# Fitting a minibinder to Arabidopsis PAP11

The target is PAP11, probable plastid-lipid-associated protein 11, a chloroplast protein from Arabidopsis thaliana.

Target sequence, possibly a single domain of the protein: CSIFANPAQRAKRKLLELISEEDRGLRTQKDPKKRDEIVNAIESMTVIGRSSITTDDSLSATWRLLWTTEKEQLFIIEKAGLFGTTAGDVLQVIDVNKRILNNVITFPPDGVFFVRSDIDIASPQRVNFRFNSAVLRGKNWELPLPPFGKGWFENVYMDGEIRVAKDIRGDYLIVDRAPYNWTESFV

The site has a helical side, where hydrophobic F75, I76, L82 and F83 mix with charged K71, E72 and K79. Alongside is a strand-and-loop region bearing W141, L143 and L145.

Starting minibinder, 97 residues long: DPEIETRLEQAKELLREAKELARQAKEEDRAGNYYEAANKYFEAIGELFWAFFELEEALEQETDPSLREQLERLIKELEDKDSEYMERAYQLQEKLS

Folding the sequences together gives this model.
């Protein structure tokens, strides 16, 4: 009901509706008008969230990809067939206390592309990261790959359900808290 | 366009690296070192994947038909190499199981 809905809840609902049929961003890549609508909705979330601390313990979670503009992730998702598989959930697993971020792309039933990173909190909303290692793993094999890259992202909005971020390259990321915990204990 | 040229050069280097890894894999394969051969093929496949990414990004930006055709030919070569390396890598894994 609009009597009890606040502007933040309305802005969040609009954002989630805009991204709901975008296939995690694959359809958005081909629709600049839709991309602009989503980015405008993200800017509304940025305004709502600008005074909050988004780098506290609540950032520690398994985050599941809802939408992104990052071309590398979208390419992996779209072209997983080059590895003989299809992409499943795409995750960010963050532990602020351990200063760890793992980027995970699952390829059911047994495959994973897995990037380990160190993080440090640069400001109330900004996280720096540096890639340490990357692994492509299948059922009975694991191949370490050379890591590269460093950068930052800013969580411009975060609540108990979702997180909205932008990064040094001008890319956007929208994730929700997965209903499960992913661990690398089987790596 | 300097960005497109950069992507093309990056893709060519990745393709060269993939071919070298595959050459090493074939040497290991002939020597009966199937674990080493399979790993080299998977490394080559990884290089092909990122070469493919760079060419697709270049193709998205390129409007000149002649240059687009050149990019598409390279993409086709990458697809052929991917198929070749993937097929042998899985055959080698079956030998190891």
């Amino acid at each position: 009901c609009s009597i009890f809905a606040n502007p933040a809840q309305r802005a969040k609902r609009k954002l989630l509706e805009l991204i709901s049929e975008e296939d995690r961003g694959l359809r958005t890549q081909k629709d600049p008008k839709k991309r602009d609508e989503i980015v405008n909705a993200i800017e509304s979330m940025t305004v709502i969230g600008r005074s909050s601390i988004t780098t506290d313990d609540s950032l520690s979670a398994t985050w599941r990809l809802l939408w992104t503009t990052e071309k590398e992730q979208l390419f992996i998702i779209e072209k997983a067939g080059l590895f003989g598989t299809t992409a499943g959930d795409v995750l960010q697993v963050i532990d602020v206390n351990k200063r760890i971020l793992n980027n995970v792309i699952t390829f059911p039933p047994d495959g994973v592309f897995f990037v380990r990173s160190d993080i440090d909190i640069a400001s109330p909303q900004r996280v720096n990261f540096r890639f340490n290692s990357a692994v492509l793993r299948g059922k009975n094999w694991e191949l370490p790959l050379p890591p590269f890259g460093k950068g930052w992202f800013e969580n411009v909005y975060m609540d108990g359900e979702i997180r909205v971020a932008k990064d040094i390259r001008g890319d956007y990321l929208i994730v929700d808290r997965a209903p499960y915990n992913w661990t690398e204990s089987f790596v | 366009d300097p960005e497109i040229e950069t992507r093309l050069e990056q893709a060519k280097e990745l393709l060269r690296e993939a071919k070298e890894l595959a050459r090493q894999a074939k040497e290991e394969d002939r020597a009966g070192n199937y674990y080493e051969a399979a790993n080299k093929y998977f490394e080559a496949i990884g290089e092909l994947f990122w070469a493919f990414f760079e060419l697709e990004e270049a193709l998205e930006q390129e409007t000149d038909p002649s240059l687009r055709e050149q990019l598409e030919r390279l993409i086709k070569e990458l697809e052929d190499k991917d198929s070749e390396y993937m097929e042998r890598a899985y055959q080698l894994q079956e030998k190891l199981s």

The binder meets the site with its second and third helices. Each candidate mutates the working design, meaning the best one so far. All structures and binding effects here are computed, so experiments might tell a different story.

## 1. I45Y

Binder I45, on helix 2, rests against target F83. With tyrosine in its place, the candidate comes out behind in the prediction. The binder can no longer be placed reliably, so there are no new contacts to read, though the larger ring may be too bulky here. I45 stays.

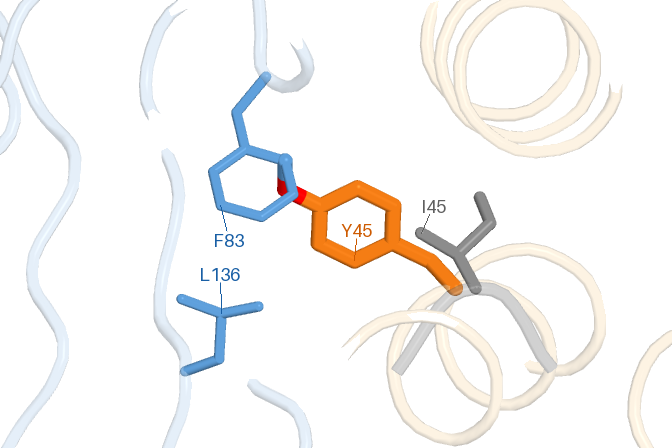
I45Y near target F83 and L136, with the old side chain in gray, the new one in orange and target residues in blue. Dashes in these pictures mark polar contacts in a single prediction; the text goes by what most predictions agree on, which may be fewer bonds.

## 2. D82Y

On helix 3, binder D82 only grazes target L82. Swapping it for tyrosine leaves the prediction about level. The ring makes similarly marginal contact, while binder helix 2 gains contact with target L143 and L145 and gives some up at F83 and E72. These shifts may cancel, and the mutation is not kept.

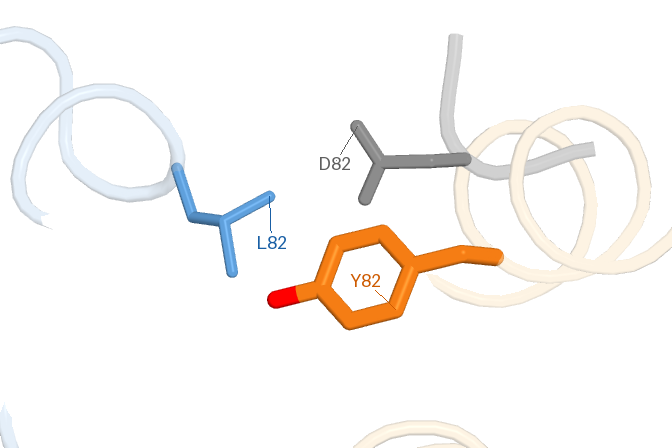
D82Y beside target L82.

## 3. D82I

The same aspartate, at the fringe of target L82, now becomes isoleucine. The calculation strongly favors this candidate, which becomes the working design.

Binder I82 has no lasting contact with the target. Elsewhere, binder I45 shifts from target F83 to L143, and binder M86 reaches target W141. The contacts do not readily explain so large a gain. Nor does losing the charge, since tyrosine removes it too. Isoleucine may instead affect how the binder's helices settle.

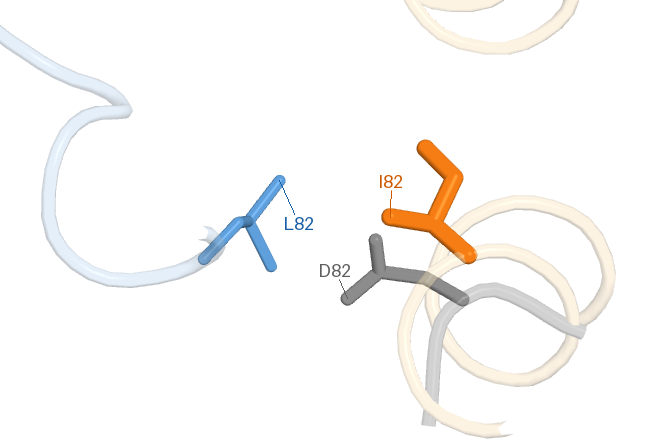
D82I beside target L82.

## 4. E57W and Y90M

Binder E57, on helix 2, forms a salt bridge with target K71. Binder Y90, on helix 3, lies against target W141 and hydrogen-bonds to it. Mutating both is disfavored by the calculation, and neither change is kept.

W57 and M90 touch the same partners, but the salt bridge and hydrogen bond are gone. Either polar loss could account for the setback.

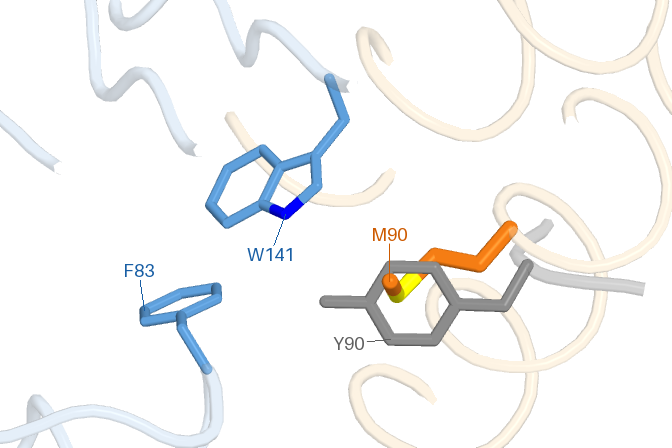
Y90M with target F83 and W141.

## 5. G46F and E60K

Both positions are on helix 2, where binder G46 skims target L143 and L145, and binder E60 just reaches target K71. The pair comes out far behind in the prediction and is dropped.

No dependable binding arrangement emerges. Phenylalanine adds a ring where there was no side chain, and the new lysine might repel target K71, but their effects cannot be separated.

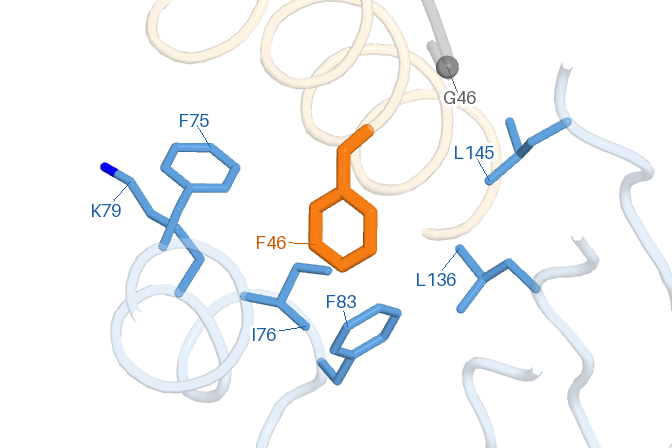
G46F with target F75, I76, K79, F83, L136 and L145.

## 6. G46Y and S83R

Binder G46, in light contact with target L143 and L145, becomes tyrosine. Binder S83, on helix 3 and without a regular target partner, becomes arginine. This candidate comes out ahead in the prediction, and both mutations are carried forward.

Y46 settles against target L145, while binder R83 and I82 meet target L82. Binder Y90 leaves target W141 to hydrogen-bond with the backbone of target F83, and binder Q93 now hydrogen-bonds to W141. The tyrosine ring and arginine's long hydrocarbon stem plausibly fill gaps beside the leucines, though neither can claim the gain alone.

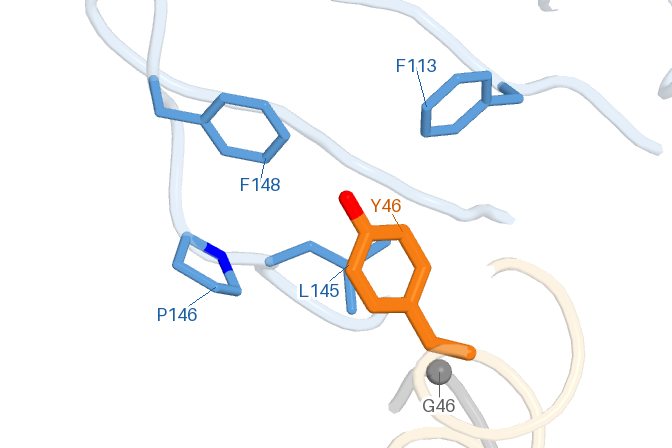
G46Y with target F113, L145, P146 and F148.

## 7. E56A and R83S

Binder E56, on helix 2, leans on target F75, and binder R83 on target L82. Shortening both is heavily disfavored by the calculation, so the working design stands.

The modelled complex is too uncertain to interpret. Less coverage of the target's helical side is a reasonable guess at the cause, with the share of each mutation unknown.

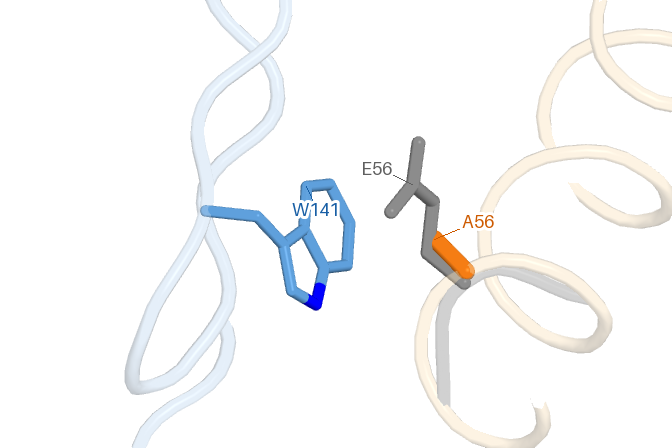
E56A and target W141, with the previous binder superimposed on the new pose.

## 8. F49W and Y90M

Binder F49, on helix 2, nestles among target F75, I76, K79 and F83, while binder Y90 hydrogen-bonds to the backbone of that same F83. The prediction puts this candidate far behind, and it is set aside.

W49 keeps the same neighbors, and M90 trades the hydrogen bond for contact with target W141. Binder F42, Y46 and W50 lose touch with target W141, L145 and I76, respectively, although other contacts appear. The larger ring may displace helix 2, but Y90M also features in candidate 4 and could be responsible.

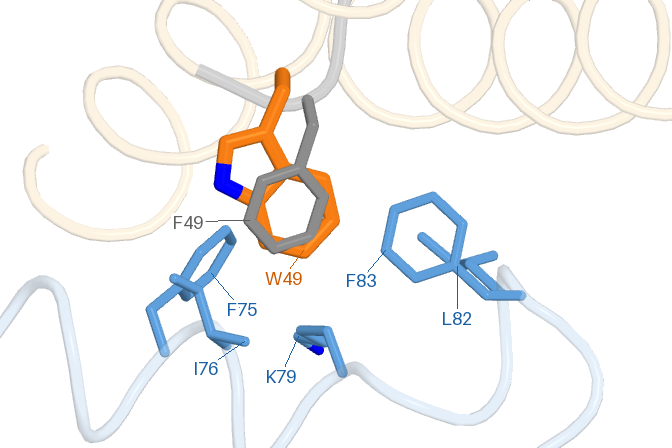
F49W among target F75, I76, K79, L82 and F83.

## 9. Q93F

Binder Q93, on helix 3, touches target W141 and hydrogen-bonds to it. Phenylalanine here makes little difference to the calculation. F93 still meets W141, without the bond, while binder F42 gains target L136 and binder Y46 engages target P146. The added contacts may offset the lost bond. Q93 stays in the working design.

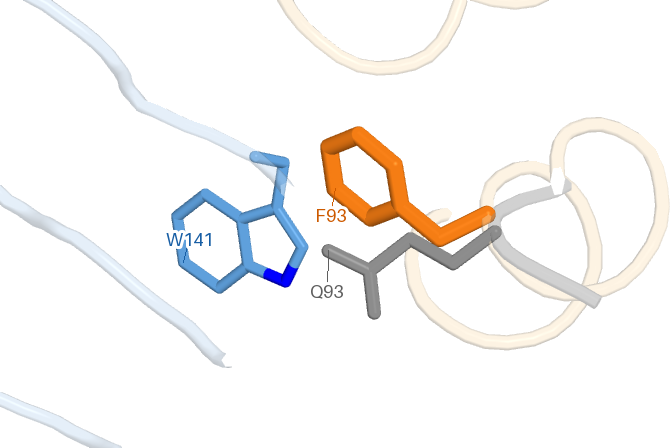
Q93F beside target W141.

## 10. F52L and Q93E

Binder F52, on helix 2, spans target F75, K79 and L82, and binder Q93 has its hydrogen bond to target W141. Together, the mutations are favored by the calculation and join the working design.

The smaller L52 touches only target F75, and binder E56 and E79 both form salt bridges with target K79. E93 keeps the W141 interactions and adds a hydrogen bond to the backbone of target N140. Removing the ring may free the lysine to pair with acids, and glutamate may suit the loop's hydrogen-bond donors. Either could drive the gain.

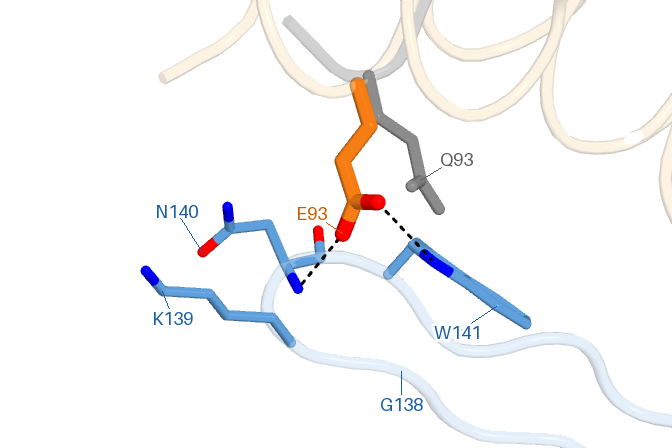
Q93E with target G138, K139, N140 and W141.

## 11. N39M and W50H

Along helix 2, binder N39 contacts target L143, and binder W50 lies across target E72 and I76. The candidate roughly ties in the prediction and is not adopted.

M39 reaches both target W141 and L143, whereas H50 has no persistent partner. A gain at one position may mask a loss at the other, or both effects may be small.

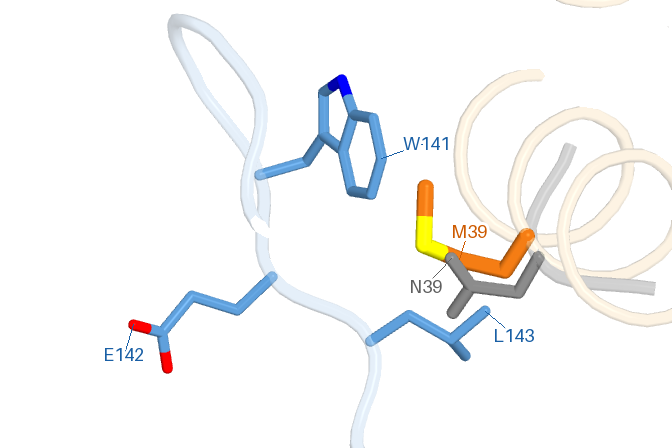
N39M with target W141, E142 and L143.

## 12. A38L and N39L

Binder A38, on helix 2, makes no consistent target contact, and its neighbor N39 touches target L143. With leucine at both positions, the candidate comes out ahead in the prediction and becomes the working design.

Both leucines meet target W141, and L39 retains target L143. Binder F42 also gains target L136, and binder E93 gains target K139. A fuller hydrophobic surface around the tryptophan is the likely benefit, though neither leucine is tested alone.

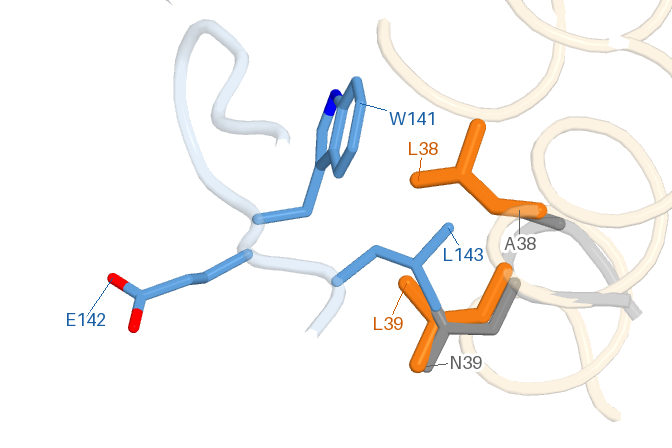
A38L and N39L with target W141, E142 and L143.

## 13. E43R

Binder E43, on helix 2, sits against target L143. Reversing its charge leaves the prediction essentially unchanged, so E43 remains. Arginine touches the same leucine, suggesting that the side chain's stem matters more here than its charged tip. Elsewhere, binder S97 gains a hydrogen bond to target K139, while binder Y90 loses its bond to target F83.

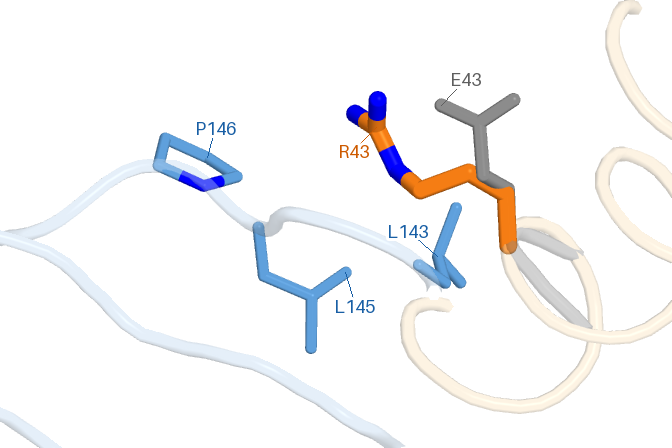
E43R with target L143, L145 and P146.

## 14. L39Y and E56G

Binder L39 contacts target W141 and L143, while binder E56 touches target F75 and forms a salt bridge with target K79. The calculation shows no real preference for this pair, and it is not kept.

Y39 lies against target L143 and P144, hydrogen-bonding to the proline's backbone, while G56 loses the glutamate's contacts. Tyrosine may compensate, or E56 may be dispensable, which would point toward R83S as the trouble in candidate 7.

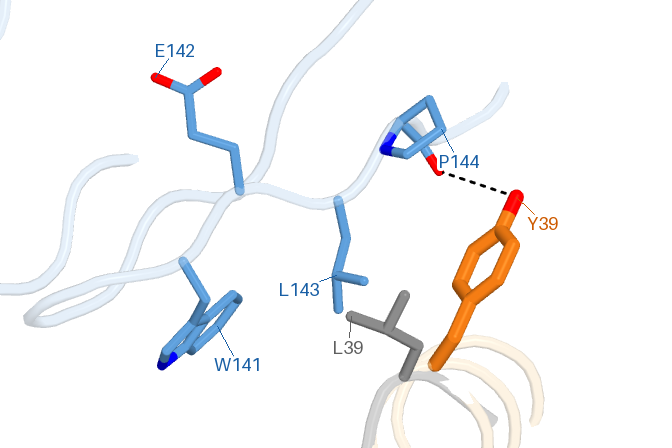
L39Y with target W141, E142, L143 and P144.

## The resulting design

Candidate 12 is the best overall, far ahead of the start in the prediction and with a confidently modelled interface. It carries A38L, N39L, G46Y, F52L, D82I, S83R and Q93E.

Final sequence: DPEIETRLEQAKELLREAKELARQAKEEDRAGNYYEALLKYFEAIYELFWALFELEEALEQETDPSLREQLERLIKELEDKIREYMERAYQLEEKLS

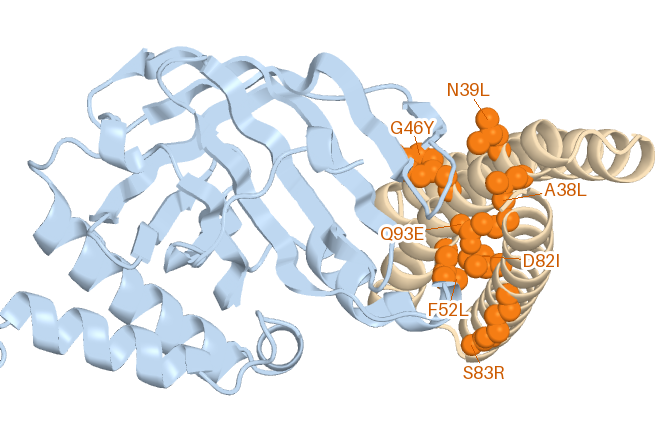
The final complex, with the target in pale blue, the binder in pale orange and side chains that differ from the start as orange spheres.

## What PAP11 wants from a binder

The predictions favor a broad hydrophobic face on helix 2. Binder I45, F49, L52 and F53 cover the target's helical side, and binder Y46 reaches target F113 and L145. Leucines at binder positions 38 and 39 join Y35 and F42 around target W141. On helix 3, the favored design sets isoleucine at 82 and arginine at 83 against target L82. Only the isoleucine shows its benefit as a lone mutation.

Polar partners complete the favored interface: binder E57 for target K71, binder E56 and E79 for target K79, binder Y90 for the backbone of target F83, and binder E93 for the target's W141 loop. Binder position 43 accepts either charge.

The calculations argue against tyrosine at binder position 45. They also disfavor Y90M with either E57W or F49W, G46F with E60K, and E56A with R83S, warnings that apply to each pair as a whole.